# Design review: a minibinder against a Xanthomonadales TfoX/Sxy family protein

Target sequence: MATDLSFVEFISEQAALGARISHKKMFGEYAIYVDTKMVGLACDNSLFVKPAAMTSDLTAGFPVRAPYPGGKPHPVVDELLDEPDRLRQLLLATAACMPEPKLRAPKKTTKSKRSVSTTV

Starting binder sequence: SSKAERLVRRAKRRQKEFEKYLEDPDEIAFARNAFSRYAEIIRNMPEGKLPSEEELDREIDRRMKNFLQ

This is the structural model for those sequences.
């Protein structure tokens, strides 16, 4: 099953974070970002927020399940879409738990690049 | 089918190239799941509906560019 763009747009509307919230799509599902940090996923028209020790009290009582087979269990916080202030609090707190993203660079990965760059 | 499996292998090569641009382990896991779903779609297509390798590459490239912009 996939996620509707309208669901993702609704997440953004309810969070009321303006340009601080964004999303990226891949093959019908969405990664959700706040302040450039991935905070969750929109999968199968449900909102999954990354678990963190610092946010455990904010996510207590919500169902926990994997967003896809083999994935890490995440709190499912669909009910917070009707509680914008709580949704925003959770998304901001989750982003604050995440490390700063690094520049996206494919260099120095372990594989064939080393072989190519050392050709004699 | 054997065409489907060749296309799945090609998609997995493109997935590995895509992962080089991703730093967050959860972003990498998201991408892996997305390509796994795409591979399953390919495996379940009737052979006459399977894309060419060029069509597969264009579709993957479009989605990768949209994600990385």
């Amino acid at each position: 099953m996939a996620t509707d763009l309208s669901f993702v747009e609704f997440i953004s509307e309810q969070a009321a974070l303006g340009a601080r919230i964004s999303h990226k799509k891949m093959f019908g599902e969405y990664a959700i970002y706040v302040d450039t940090k991935m905070v969750g996923l929109a999968c199968d028209n449900s909102l999954f927020v990354k678990p963190a020790a610092m946010t455990s009290d904010l996510t207590a009582g919500f169902p926990v399940r994997a967003p896809y087979p083999g994935g890490k269990p995440h709190p499912v916080v669909d009910e917070l879409l009707d509680e914008p202030d709580r949704l925003r609090q959770l998304l901001l707190a989750t982003a604050a738990c995440m490390p700063e993203p690094k520049l996206r660079a494919p260099k120095k990965t372990t594989k064939s690049k080393r072989s190519v760059s050392t050709t004699v | 089918s054997s065409k489907a499996e060749r296309l799945v292998r090609r998609a997995k090569r493109r997935q590995k190239e895509f992962e080089k641009y991703l730093e967050d382990p959860d972003e990498i896991a998201f991408a892996r799941n997305a390509f796994s779903r795409y591979a399953e779609i390919i495996r379940n297509m009737p052979e006459g509906k399977l894309p060419s390798e060029e069509e597969l590459d264009r579709e993957i490239d479009r989605r990768m560019k949209n994600f990385l912009q």

All structures and changes in binding described here were predicted by computation, and none was measured.

## Step 1: F18K and E23R

In the starting binder, F18 on helix 1 rested against target M26, and loop residue E23 grazed target K102. With F18K and E23R, the design ranked lower. The variant could not be placed reliably, so contacts offered no explanation.

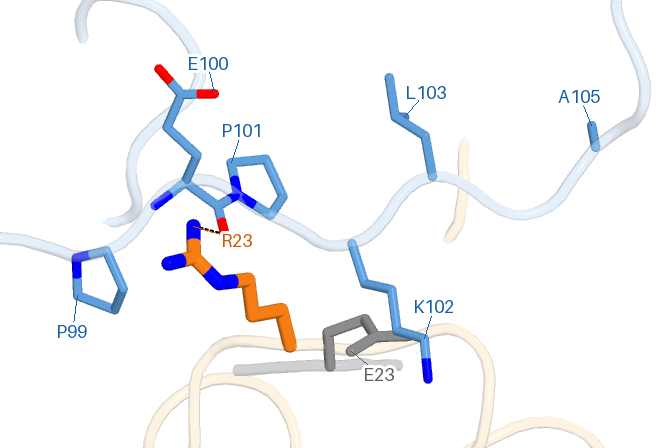
E23R, with the old side chain in gray, the new one in orange, and target residues including P101 and K102 in blue. In every panel, a dashed line is a polar contact in that particular model; the text counts only contacts that most of the models share.

## Step 2: Y21L and F67M

Y21L and F67M removed aromatic rings from helices 1 and 3, where Y21 had met target P106 and F67 had covered target K24 and M26. Predicted affinity was much lower. No dependable binding mode emerged, and either ring could have been the important loss.

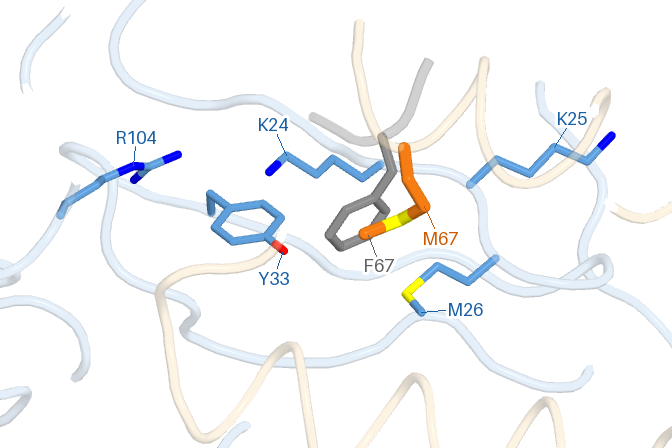
F67M near target K24, M26 and Y33.

## Step 3: A34R and R63E

A34 on helix 2 touched target M26 and F27, and R63 on helix 3 also leaned on that phenylalanine. A34R with R63E came out far ahead in the prediction and became the incumbent.

R34 hydrogen-bonded to the backbone of target M26 and F27 and reached target E29, while E63 bonded to the target F27 backbone. Binder R37 gave up its salt bridge to target E29 and its bond to the target M1 backbone. The new backbone bonds, together with a positive charge beside target E29, probably outweighed those losses, although neither mutation was tested alone.

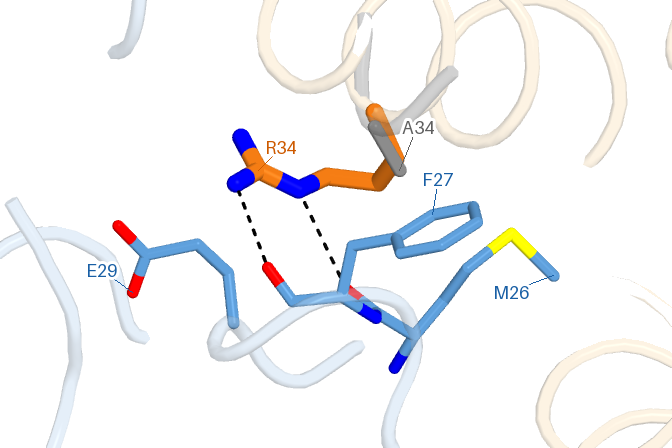
A34R beside target M26, F27 and E29.

## Step 4: Y21W and E63S

Y21W enlarged a residue that now had no consistent target contact, and E63S shortened one bonded to the target F27 backbone. The pair was predicted to impair binding. W21 found no partner, and S63 touched target M26 while binder E59 met target F27. Losing the backbone bond was a plausible cost.

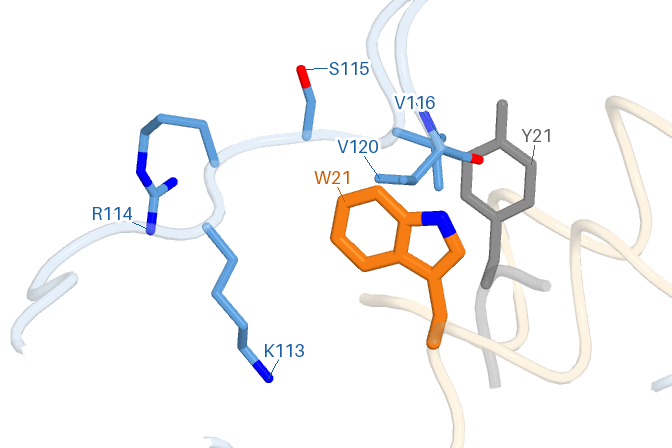
Y21W with target K113, R114 and V116.

## Step 5: R34N and F67E

R34N shortened the arginine at the target F27 loop, while F67E put an acid in place of the ring over target K24 and M26. The variant ranked below the incumbent. The binder shifted, N34 bonded to the backbone at target M26 but not F27, and E67 bonded to target H23. That polar contact may have been poor compensation for the ring and the arginine.

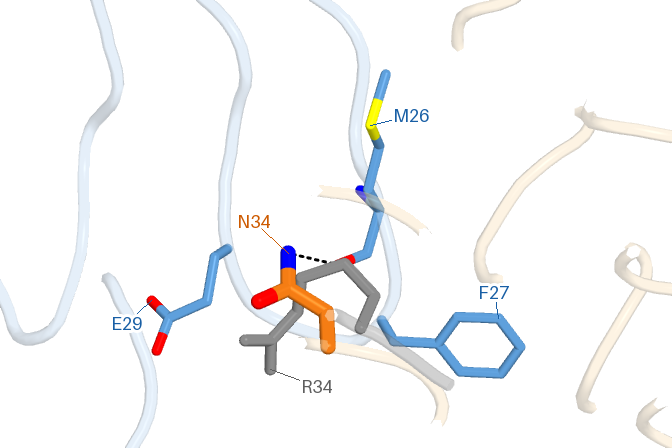
R34N beside target M26, F27 and E29.

## Step 6: E27W and Y38H

On helix 2, E27 formed a salt bridge with target K24 and a hydrogen bond with target Y33, and Y38 lay against target F27. E27W with Y38H was predicted to be very damaging. H38 lost steady contact, and W27 spread across target M26, Y30, A31, M38 and L41. The binder moved and its F30 left target Y30 and A31, suggesting that the bulky indole competed for the same surface.

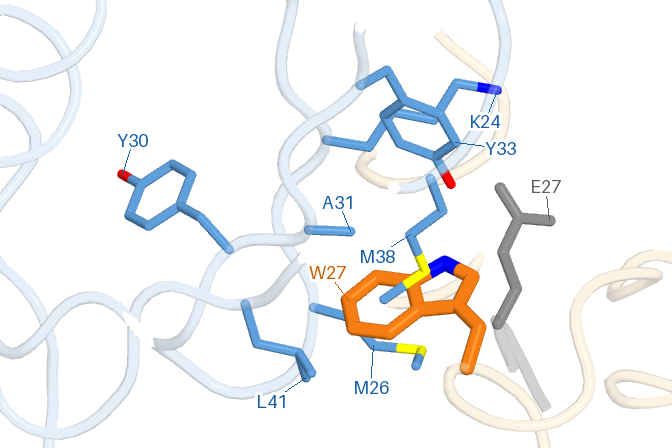
E27W among target M26, Y30, A31, Y33 and L41.

## Step 7: A29F and F67T

A29F added bulk on helix 2 where alanine had skimmed target Y68, and F67T removed the ring on target K24 and M26. This design fell far behind in the prediction. Its placement was uncertain, but the result was consistent with the earlier losses on replacing F67.

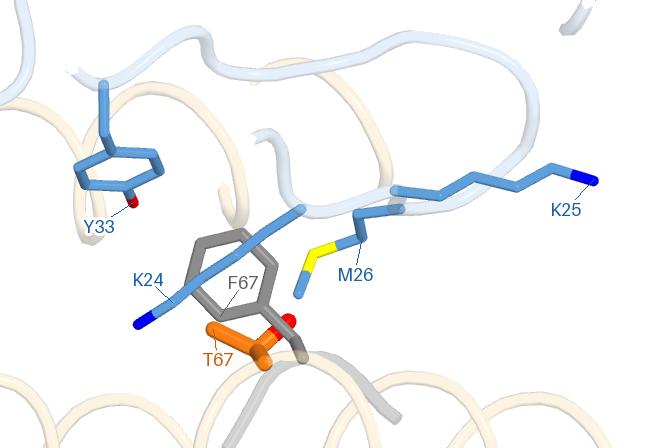
F67T, overlaid on the earlier design's pose, near target K24 and M26.

## Step 8: Y21F and F35Y

Y21F removed a hydroxyl from a residue without a regular partner, and F35Y added one to a helix 2 ring contacting target M26 and F27. Predicted affinity was lower. Both positions behaved as before, so the contacts did not explain the drop.

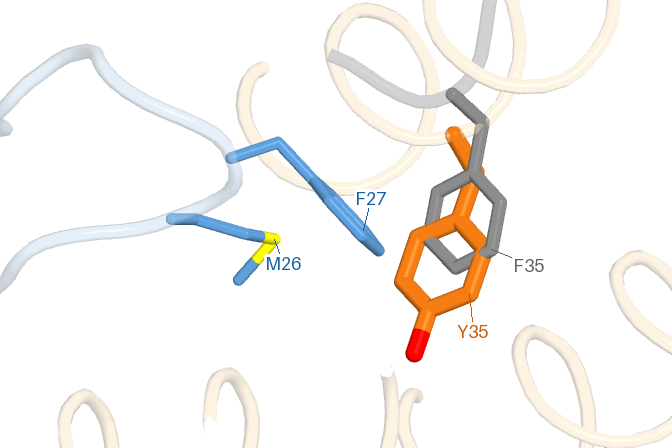
F35Y beside target M26 and F27.

## Step 9: E27Q and R34Q

E27Q neutralized the acid facing target K24 and Y33, and R34Q neutralized the arginine at target M26, F27 and E29. The variant ranked much lower. In a shifted arrangement, both glutamines kept their predecessors' hydrogen bonds, but the salt bridge to target K24 disappeared and binder R37 returned to target E29. Hydrogen bonding alone appeared insufficient, pointing to a role for charge at one or both positions.

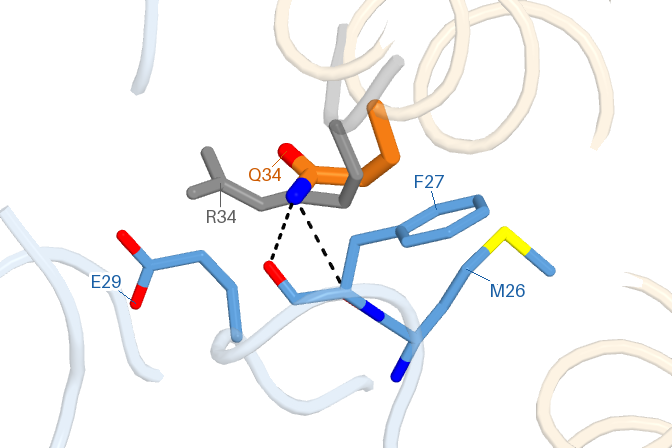
R34Q with target M26, F27 and E29.

## Step 10: R34T and E63M

R34T and E63M replaced the side chains bonded to the target backbone around F27. Together they were predicted to impair binding severely. T34 and M63 both touched target M26 and F27 but formed no hydrogen bonds there, suggesting that this loop needed more than nonpolar contact.

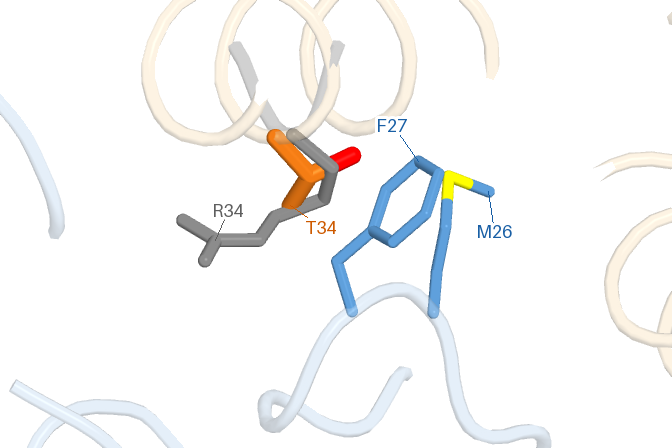
R34T near target M26 and F27, with the old binder overlaid on the new pose.

## Step 11: F30H and R34A

F30 on helix 2 sat across the target strands, touching M26, E29, Y30, A31 and L41, while binder R34 held the neighboring backbone. With F30H and R34A, predicted affinity was far lower. The binder shifted, and although H30 retained the ring's partners, A34 could not make the backbone bonds. That loss, a more polar ring on a largely hydrophobic patch, or both could have been responsible.

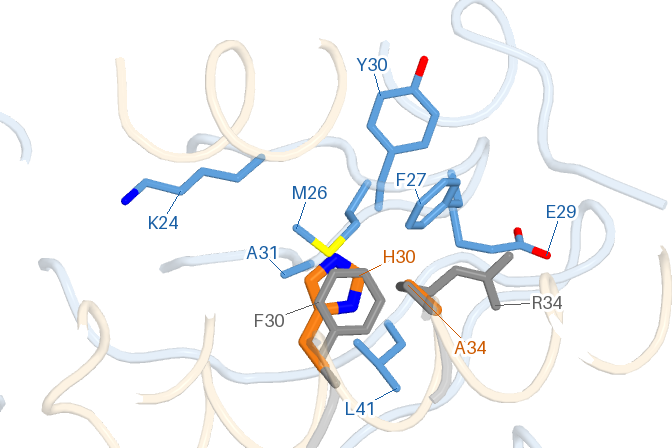
F30H and R34A with target M26, F27, E29 and L41.

## Step 12: Y21M and M64I

Y21M on helix 1 and M64I on helix 3 changed residues with no persistent target contact. The pair was predicted to improve binding and was carried into the new incumbent. M21 only brushed target R104, as I64 did target M26. Such light contacts did not clearly explain the gain.

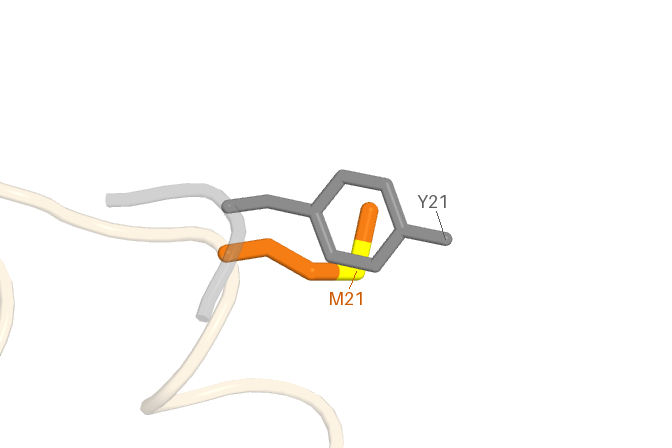
Y21M, with no target residue near enough to be drawn.

## Step 13: D26E and A29I

D26 on helix 2 touched target M38 and formed a salt bridge with target K50, while A29 just reached target Y68. Enlarging both through D26E and A29I left the design far behind in the prediction. E26 traded the salt bridge for a hydrogen bond to target H74, and I29 pressed against target Y68. The added bulk may have unseated helix 2, since F30 lost target Y30 and A31, and R34 lost its bond to target M26.

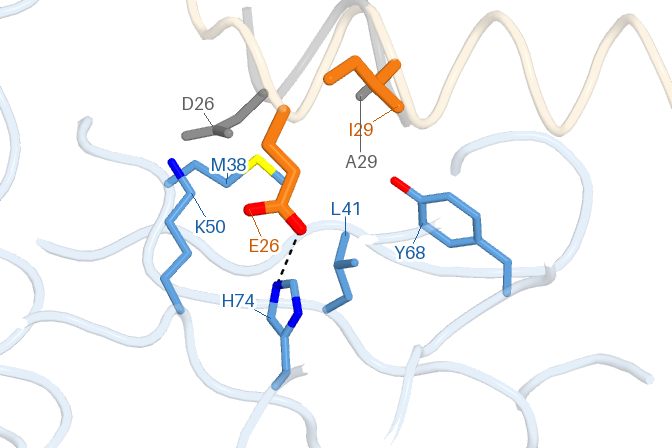
D26E and A29I near target K50, Y68 and H74.

## Step 14: F30D and N33R

F30D replaced the ring on the target strands with an acid, and N33R lengthened a helix 2 residue touching target Y68. The combination was predicted to be highly damaging. R33 still met that tyrosine, but the binder moved and D30 touched only target M38. A short carboxylate was probably a poor match for the hydrophobic patch.

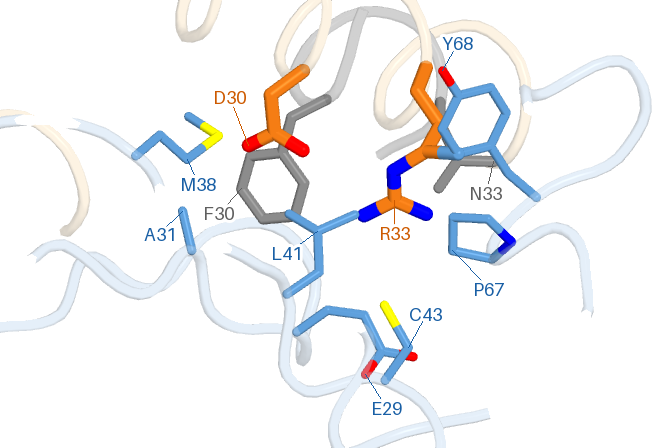
F30D and N33R with target A31, M38, L41 and Y68.

## Step 15: N33M and E63Y

N33M altered the neighbor of target Y68, and E63Y replaced the acid bonded to the target F27 backbone. The design ranked far lower. M33 stayed against the tyrosine, while Y63 lay over target K25, M26 and F27 without the hydrogen bond. As with serine and methionine at position 63, surface contact seemed unable to replace that bond.

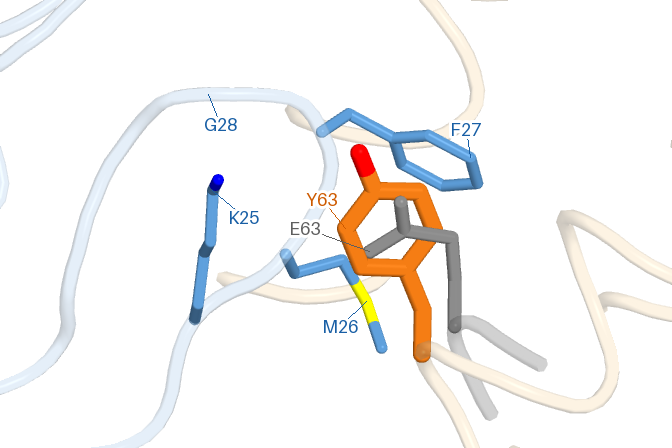
E63Y beside target K25, M26 and F27.

## Step 16: F30M and A31D

F30M exchanged the ring on the target strands for a flexible chain, and A31D charged the adjacent binder residue, which lightly touched target M26. Predicted affinity fell sharply. In the shifted complex, M30 contacted target M26, L41 and Y68, D31 had no stable partner, and R34 lost its bond to target M26. Poorer filling of the patch and an acid near nonpolar surface were both possible causes.

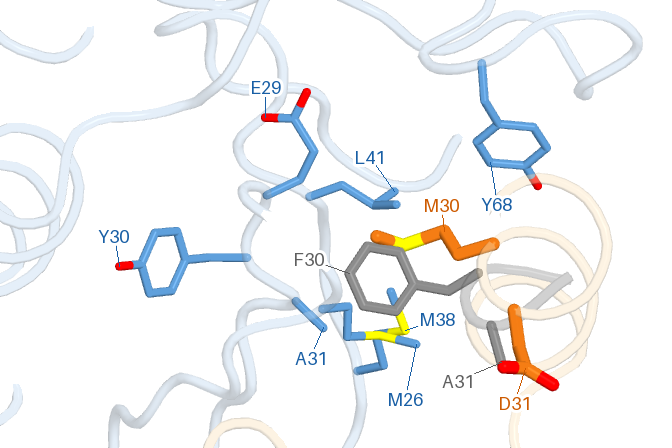
F30M and A31D near target M26, L41 and Y68.

## Step 17: E27M and R34F

E27M and R34F substituted hydrophobic side chains for the acid at target K24 and Y33 and the arginine at the target F27 loop. They were predicted to impair binding greatly. The complex could not be modelled with confidence, though neither new side chain could have supplied the original polar interactions.

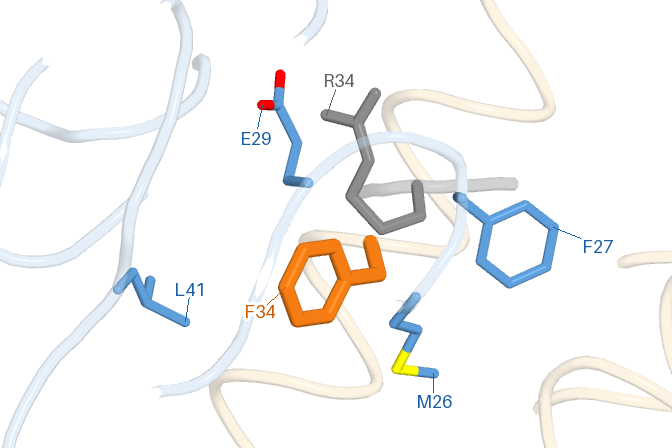
R34F with target M26, F27, E29 and L41.

## Step 18: F30L and R34Q

F30L shrank the side chain covering the target strands, and R34Q removed the positive charge beside target E29. The variant ranked far below the incumbent. L30 retained target M26, A31 and L41 but missed E29 and Y30, while Q34 again preserved the backbone bonds. Reduced coverage, lost charge or both may have accounted for the result.

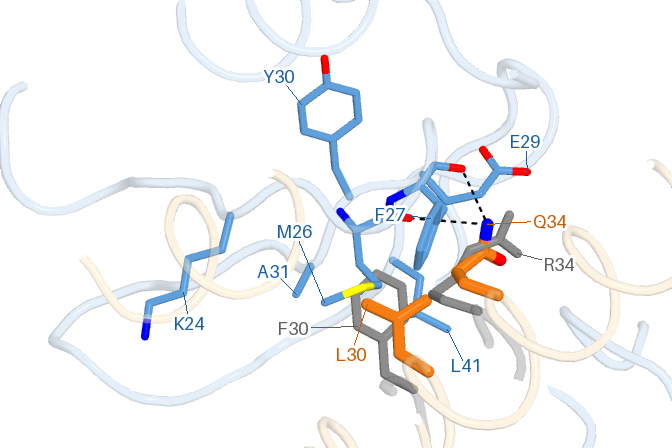
F30L and R34Q among target M26, F27, E29, Y30 and L41.

## Step 19: E23G and E27D

Loop residue E23 formed a salt bridge with target K102, and E27 engaged target K24, Y33 and M38. E23G with E27D was predicted to be advantageous and became the incumbent.

G23 only grazed target K102 and R104, and D27 kept just the hydrogen bond to target Y33, so the salt bridges at these positions appeared dispensable. Binder D24 gained contact with target P101. Glycine may have let the loop settle differently, but the two mutations' contributions were not separated.

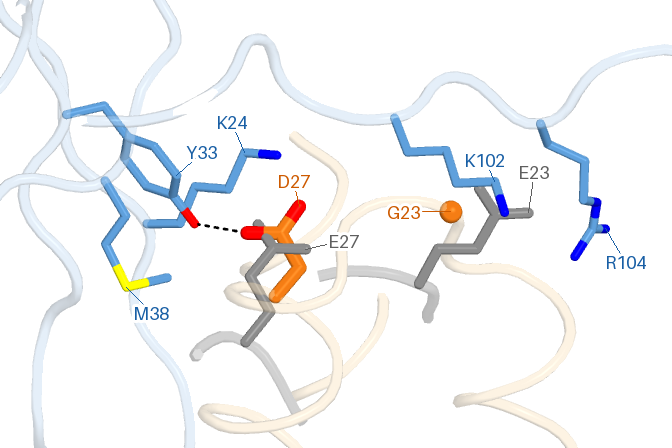
E27D and E23G near target K24, Y33, K102 and R104.

## The resulting design

The best design carried A34R, R63E, Y21M, M64I, E23G and E27D. It ranked far higher than the start and had a confidently predicted interface.

Final binder sequence: SSKAERLVRRAKRRQKEFEKMLGDPDDIAFARNRFSRYAEIIRNMPEGKLPSEEELDREIDREIKNFLQ

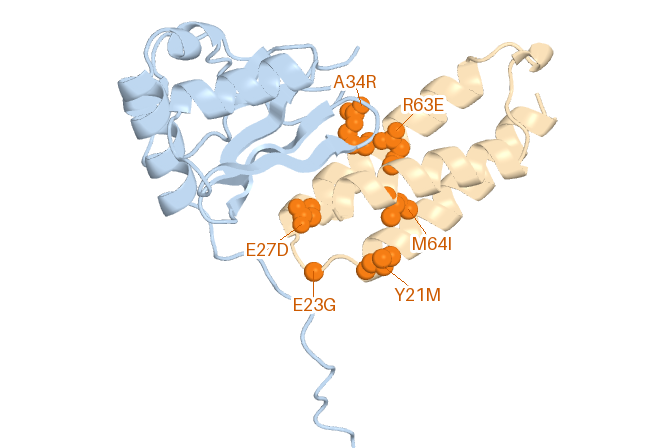
The whole final complex, with the target in pale blue, the binder in pale orange and side chains that differ from the start as orange spheres.

## What the predictions favored

Because mutations came in pairs, preferences at single positions remain inferences. The predictions favored an aromatic core, with binder F30 over target M26, Y30, A31 and L41, and binder F18, F35, Y38 and F67 around target M26 and F27. Every variant that replaced one of these binder rings ranked lower.

Around that core, they favored arginine at binder position 34 and glutamate at 63, both bonded to the target backbone at the F27 loop. Short acids suited positions 26 and 27, facing target K50 and Y33 respectively. Positions 21, 23 and 64 accepted methionine, glycine and isoleucine while making little contact.

The changes to avoid were smaller or more polar residues at 30 and 67, neutral residues at 27, 34 and 63, and added bulk at 26, 27 and 29 that might push F30 off its patch.